Side chain preferences of a nanobody against a bacterial NTF2 enzyme family protein

The target is a bacterial NTF2 enzyme family protein: MSIPQDPVEAQLQAYNARDVDAFMACYTDDCVVEDGDGTRMMAGSEQMRERYAALFAGSPHLHCTLVTRIRVGEHVMDEERISGRLGTPEGETRHAVAVYKLRGDKICHVRFYRDQQKWR

The starting nanobody (VHH) is: EVQLVESGGGLVQPGRSLTLSCAASGFAVSDYAMGWYRQAPGKQRELVAAILGDTIGYADSVKGRFTISRDNAKNSIYLQMNSLRPEDTALYYCARIRVSTSFISVDVWGQGTQVTVSS

Predicted complex (target, then binder):
């Protein structure tokens, strides 16, 4: 099965299908995910698969609505509203920006910007 | 000191039931997302059930058979496992989990309790 030409759109579709195999196919094996202050949240495809599979299993109604997408060179910035996440009440969303860096036809780096004061 | 201590594992025949217990200390289970993970031989750990406030999620492979619950007075969570199958054989871990913007990760692991389902 070929990898989509637009890995950011493909991973969004996989996320909304909660399809961990399709989701991980959009990322390089050495992908790094960071929080907005540069703190490394995870690195490498094994850790990433575990954590996203857990999100999908724990969040059967998970849905990410794309609000805005901006492309600048090898970077894509997605403004997102996320519903159905474990702990998010019915009818509520969480707002975030994901900044993806592409390497070839895959994502190699992600930084998330979020207002996440509530969850511990 | 934050600790999670699992109990209730064992050897059972297919079709039978087990209840796993997890006693937490050093924090209140009512304040955190909590979950049960399992790791079968040669496989990655996977989340099977999670609870945060009034929301609960289950992996597809256990939905309808397993039930997670929380008892705030005993500072504990439980996993009721019904209709057990050989493929449920795994080391089961209690976990305090963190629900971030785009994923779930584990903050604190328990030691694990073995469940073996064998005919």

Numbering runs sequentially along each chain, with no antibody scheme. The nanobody's CDR2 lies against the target loop carrying L86 and G87. Its CDR3 covers target helix residues R51, Y52, A54 and L55 and reaches the strand residues M41, M42 and F112. All structures and binding outcomes here are computed predictions, and none has been measured.

The first variant changes I to P at position 56, where the CDR2 isoleucine only grazes target L86. This is expected to hurt badly, and no reliable binding pose emerges. Proline restricts the backbone and removes an amide hydrogen, so it may distort CDR2.

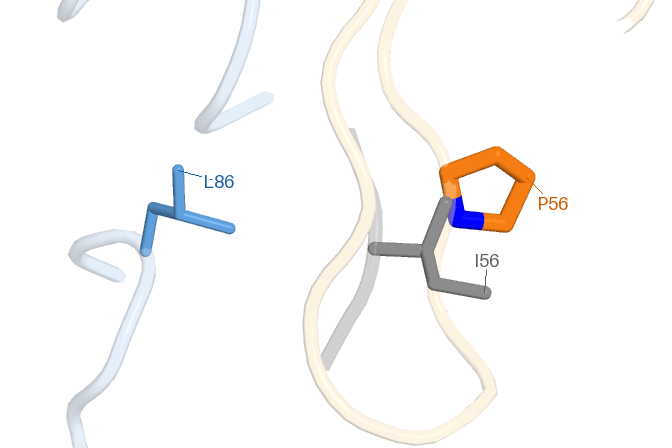
I to P at position 56 near target L86, with the old side chain gray, the new one orange and the target blue. Dashes in these pictures mark polar contacts in a single prediction; the description keeps to bonds found in a majority of the models.

In CDR3, S to H at position 100 replaces a serine whose backbone hydrogen bonds to target R85. The edit is expected to help, and this variant becomes the current lead. The histidine rests against target M41, so the benefit may come from a ring covering surface that serine cannot reach.

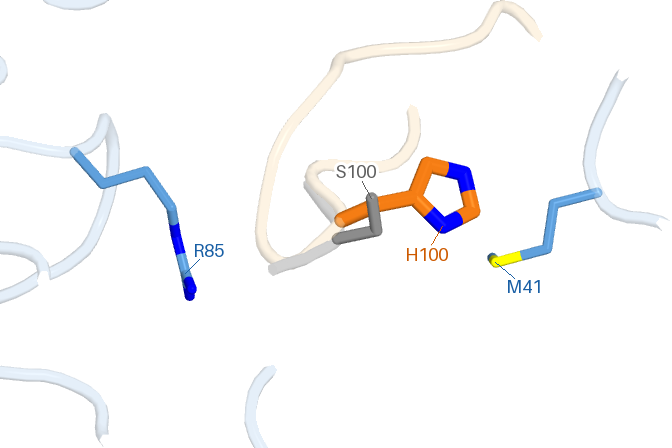
S to H at position 100, with target M41 and R85.

Binder L52 touches target L86, G87 and R120. Changing L to W at position 52 is expected to hurt. Tryptophan keeps the first two contacts and hydrogen bonds to the G87 backbone, while binder D31 gains a salt bridge to target R120. However, binder T55 loses its hold on target G87, suggesting that the large ring displaces a useful neighbor.

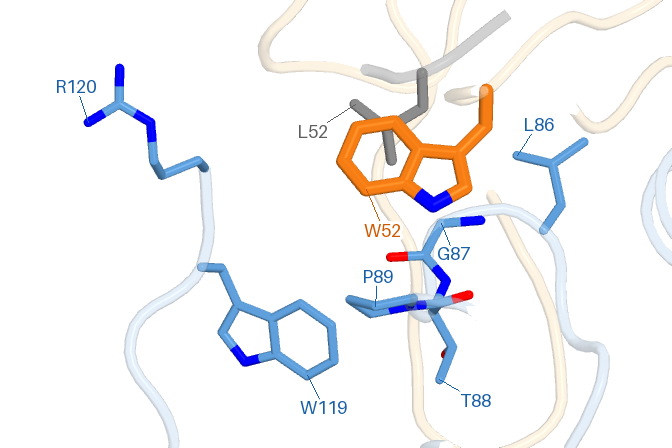
L to W at position 52, with target L86, G87, W119 and R120.

Next is I to V at position 104. This CDR3 isoleucine sits against target A54 and L55 and shares a backbone hydrogen bond with target R51. The swap is expected to hurt a great deal. Valine keeps all those contacts, so they do not explain the drop, although binder T55 again lets go of target G87. Perhaps the shorter side chain fills the space less well.

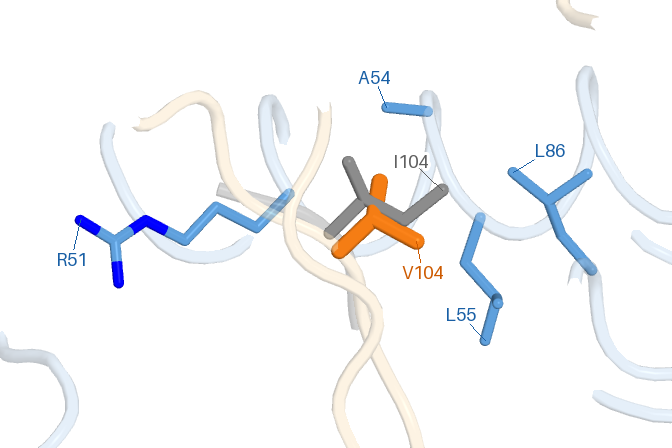
I to V at position 104, with target R51, A54 and L55.

A to Y at position 50 replaces a CDR2 alanine that touches target L86. Expect this to hurt severely. The complex can no longer be modelled with confidence, probably because a space suited to a methyl group cannot take an aromatic ring.

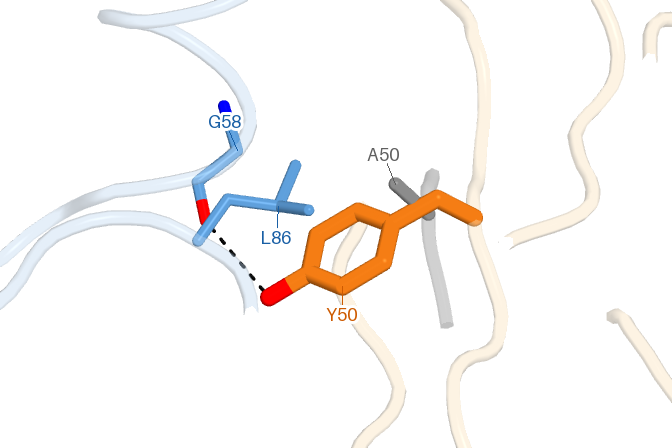
A to Y at position 50, with target G58 and L86.

Binder G57 lightly brushes target A57, G58, P60 and L86. Going from G to M at position 57 is expected to hurt sharply, and it leaves no dependable pose. With the target already so near the backbone, there is likely little room for a long side chain.

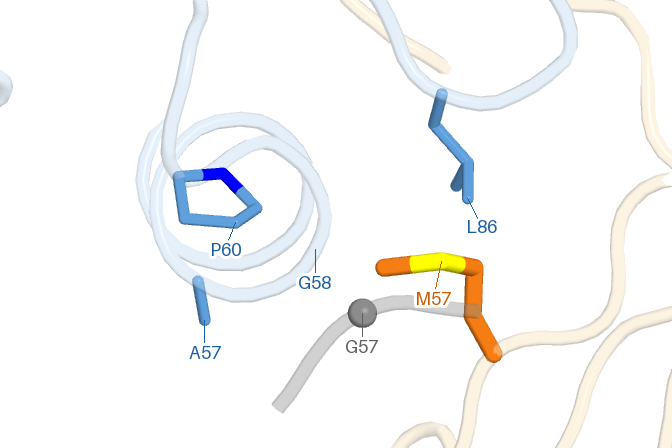
G to M at position 57, with target A57, G58, P60 and L86.

With I to Q at position 104, a polar amide replaces the isoleucine lying on target A54 and L55. This is expected to hurt greatly. No convincing pose is found, plausibly because glutamine must shed water against a nonpolar patch that offers little hydrogen bonding in return.

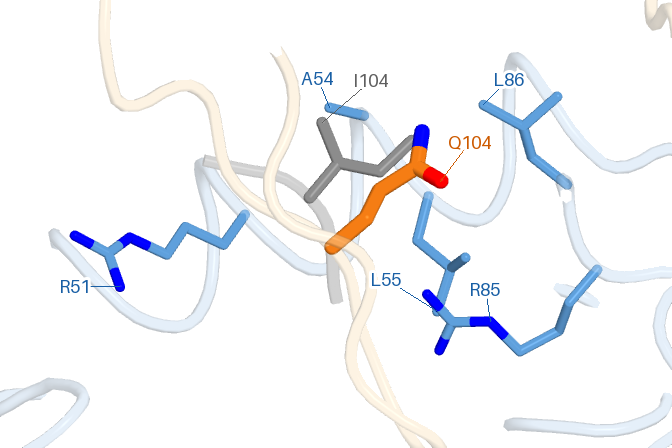
I to Q at position 104, with target R51, A54, L55 and L86.

T to S at position 55 removes a methyl group from a CDR2 residue that touches target G87 and hydrogen bonds to its backbone. It is expected to help, so S55 joins H100 in the current lead. Serine keeps the hydrogen bond and now nestles against target L86. The smaller residue may let the two loops fit together more comfortably.

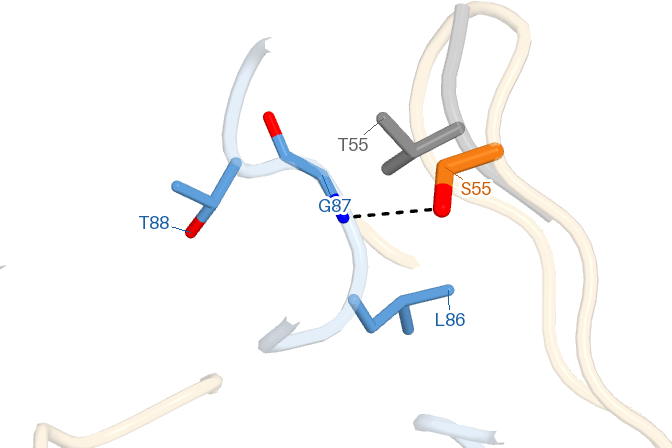
T to S at position 55, with target L86, G87 and T88.

Binder S102 contacts target Y52 and F112. The change from S to H at position 102 is expected to help substantially and is carried forward too. Histidine hydrogen bonds to target E80 and lies against I82 and F112, while its backbone bonds to target Y15. An imidazole probably suits this mixed surface because it offers both a flat face for packing and a donor for the carboxylate.

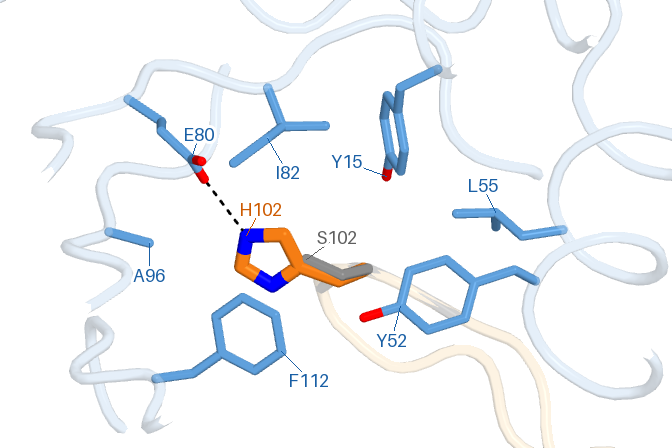
S to H at position 102, with target Y15, E80, I82 and F112.

In CDR1, D to G at position 31 removes an aspartate in marginal contact with target R120. Predicted binding is essentially unchanged, and the current lead keeps D31. Glycine is just as peripheral, which suggests that the charge contributes little here.

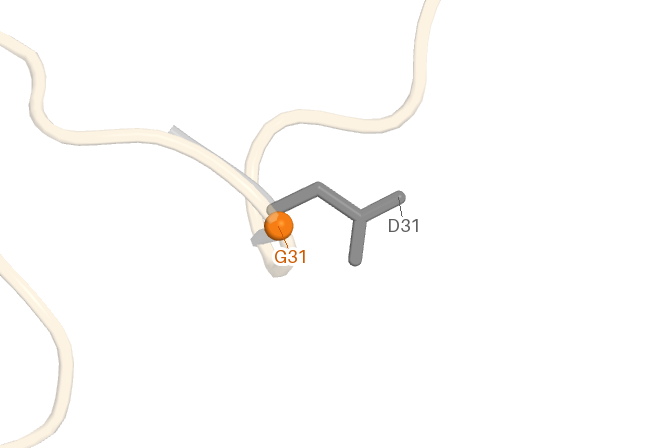
D to G at position 31, with no target residue near enough to draw.

V to L at position 99 lengthens a CDR3 side chain resting on target L86. This variant is expected to hurt binding. Leucine adds contact with target R85, but binder H102 loses its backbone bond to target Y15. The extra bulk may nudge CDR3 out of its preferred position.

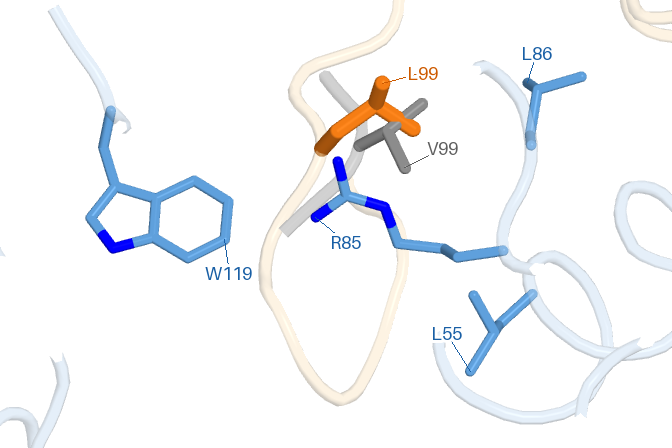
V to L at position 99, with target L55, R85, L86 and W119.

Binder Y58 pairs with target A57 through a hydrogen bond between their backbones. Y to F at position 58 is expected to make little difference, and tyrosine stays. Phenylalanine makes the same bond, which does not involve the missing hydroxyl.

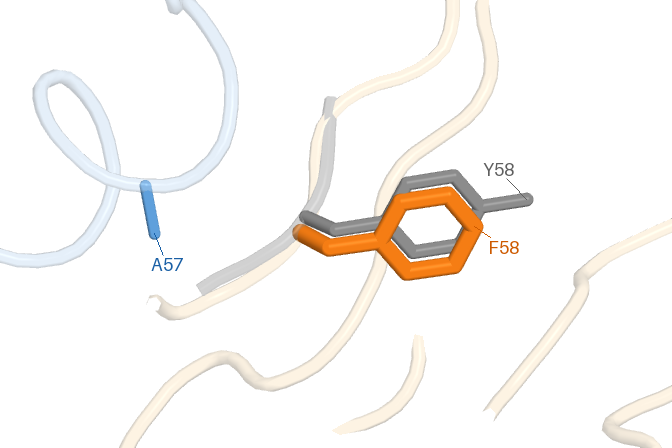
Y to F at position 58, with target A57.

I to W at position 104 enlarges the residue that meets target R51, A54 and L55. The edit is expected to hurt heavily. Tryptophan still touches A54 and L55 and extends to target G58 and L86, but its backbone bond to R51 is gone, as is the one between binder Y58 and target A57. The indole likely wedges the nanobody away from the helix.

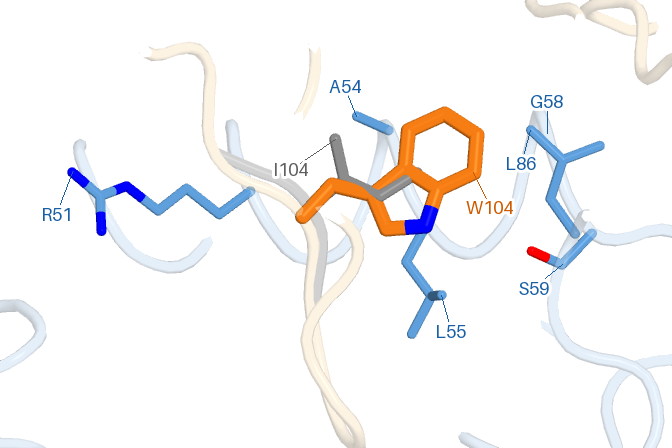
I to W at position 104, with target R51, A54, L55, G58 and L86.

Another variant changes V to W at position 99, again replacing the valine on target L86. It is expected to hurt considerably. The ring reaches target R85 and W119 as well, but binder A50 leaves target L86 and binder S55 loses its bond to target G87. As with leucine, added size seems to cost contacts elsewhere.

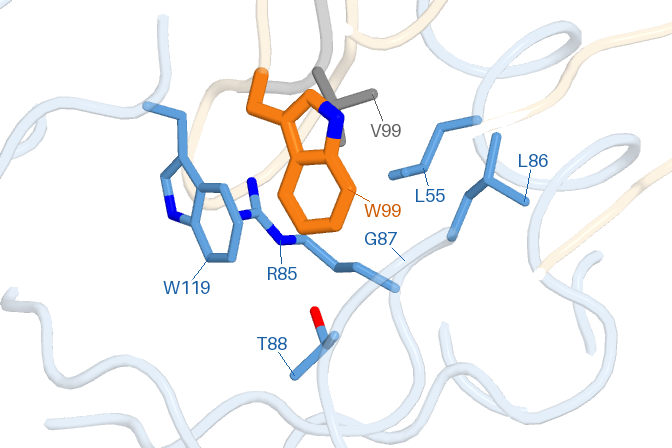
V to W at position 99, with target R85, L86, G87 and W119.

In the current lead, binder T101 leans on target I82. T to I at position 101 is expected to neither help nor hurt, and it is not kept. Isoleucine adds contact with target R94 while binder H102 loses its bond to target Y15, so gain and loss may cancel.

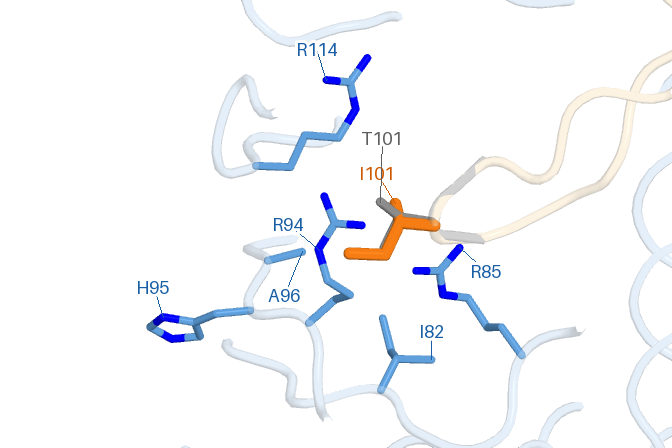
T to I at position 101, with target I82, R94 and A96.

I to D at position 104 puts a carboxylate where isoleucine meets target A54 and L55. This is expected to hurt badly, with no trustworthy pose resulting. Burying a charge against these nonpolar side chains is probably too costly.

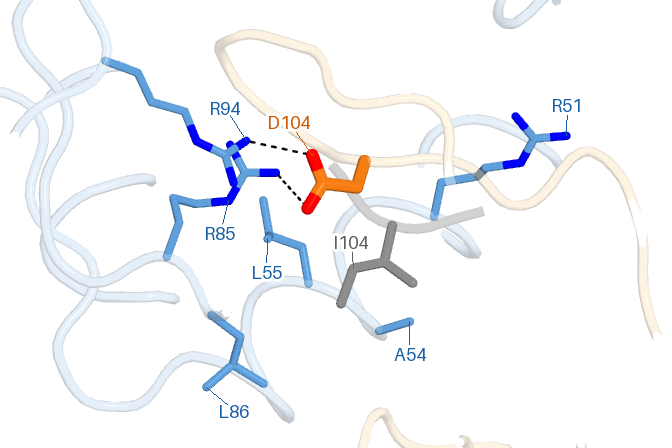
I to D at position 104, with target R51, A54, L55 and R85.

T to W at position 101 swaps the threonine beside target I82 for an indole. That is expected to hurt. Tryptophan spreads over target R94, H95, A96, R114 and W119, and its backbone bonds to target R85. Meanwhile binder A50, H102 and F103 lose their links to target L86, Y15 and Y52, respectively. Making room for the ring appears to unsettle the rest of the interface.

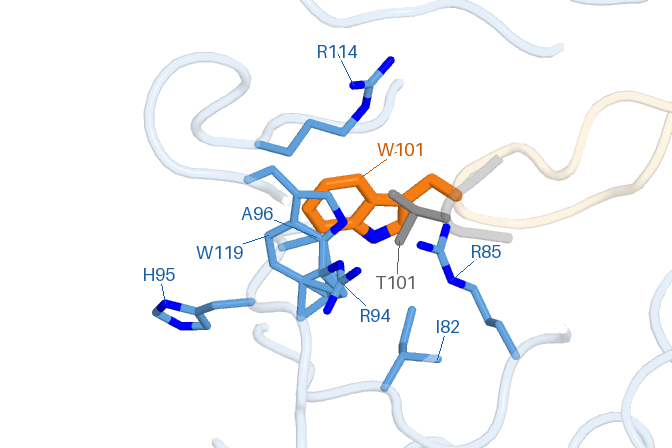
T to W at position 101, with target I82, R94, H95, R114 and W119.

The best design overall combines S55, H100 and H102, and is predicted to bind far better than the start: EVQLVESGGGLVQPGRSLTLSCAASGFAVSDYAMGWYRQAPGKQRELVAAILGDSIGYADSVKGRFTISRDNAKNSIYLQMNSLRPEDTALYYCARIRVHTHFISVDVWGQGTQVTVSS

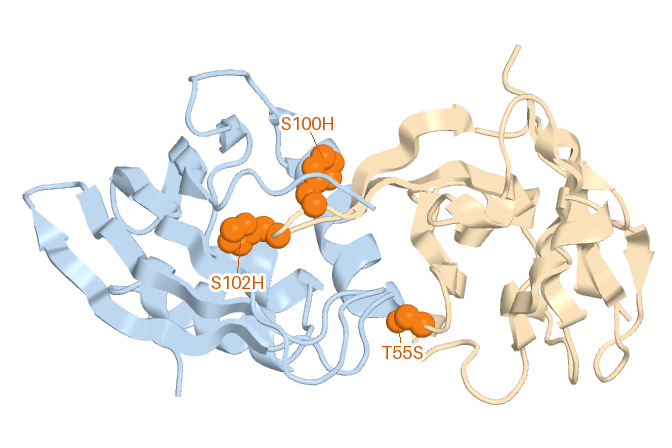
The final complex, with the target pale blue, the binder pale orange and the side chains that differ from the start as orange spheres.

For this target, the predictions favor a CDR3 fitted closely to the helix and neighboring strands. Binder position 104 wants isoleucine against target A54 and L55, since smaller, larger, polar and charged replacements all fare much worse. Beside it, binder F103 contacts target M41, M42, R51 and Y52, though no variant tests it. Histidine is strongly favored at binder position 102, where it can both bond to target E80 and pack against I82 and F112. Histidine is also preferred to serine at position 100, although its contact with target M41 is absent from the final model, leaving the reason uncertain.

Around target L86 and G87, the predictions favor compact binder residues: alanine at 50, serine at 55, glycine at 57 and valine at 99, with leucine over tryptophan at 52. Positions 31, 58 and 101 each tolerate a substitution without predicted gain. Avoid proline at 56, and avoid bulky side chains that win new contacts at the expense of existing hydrogen bonds.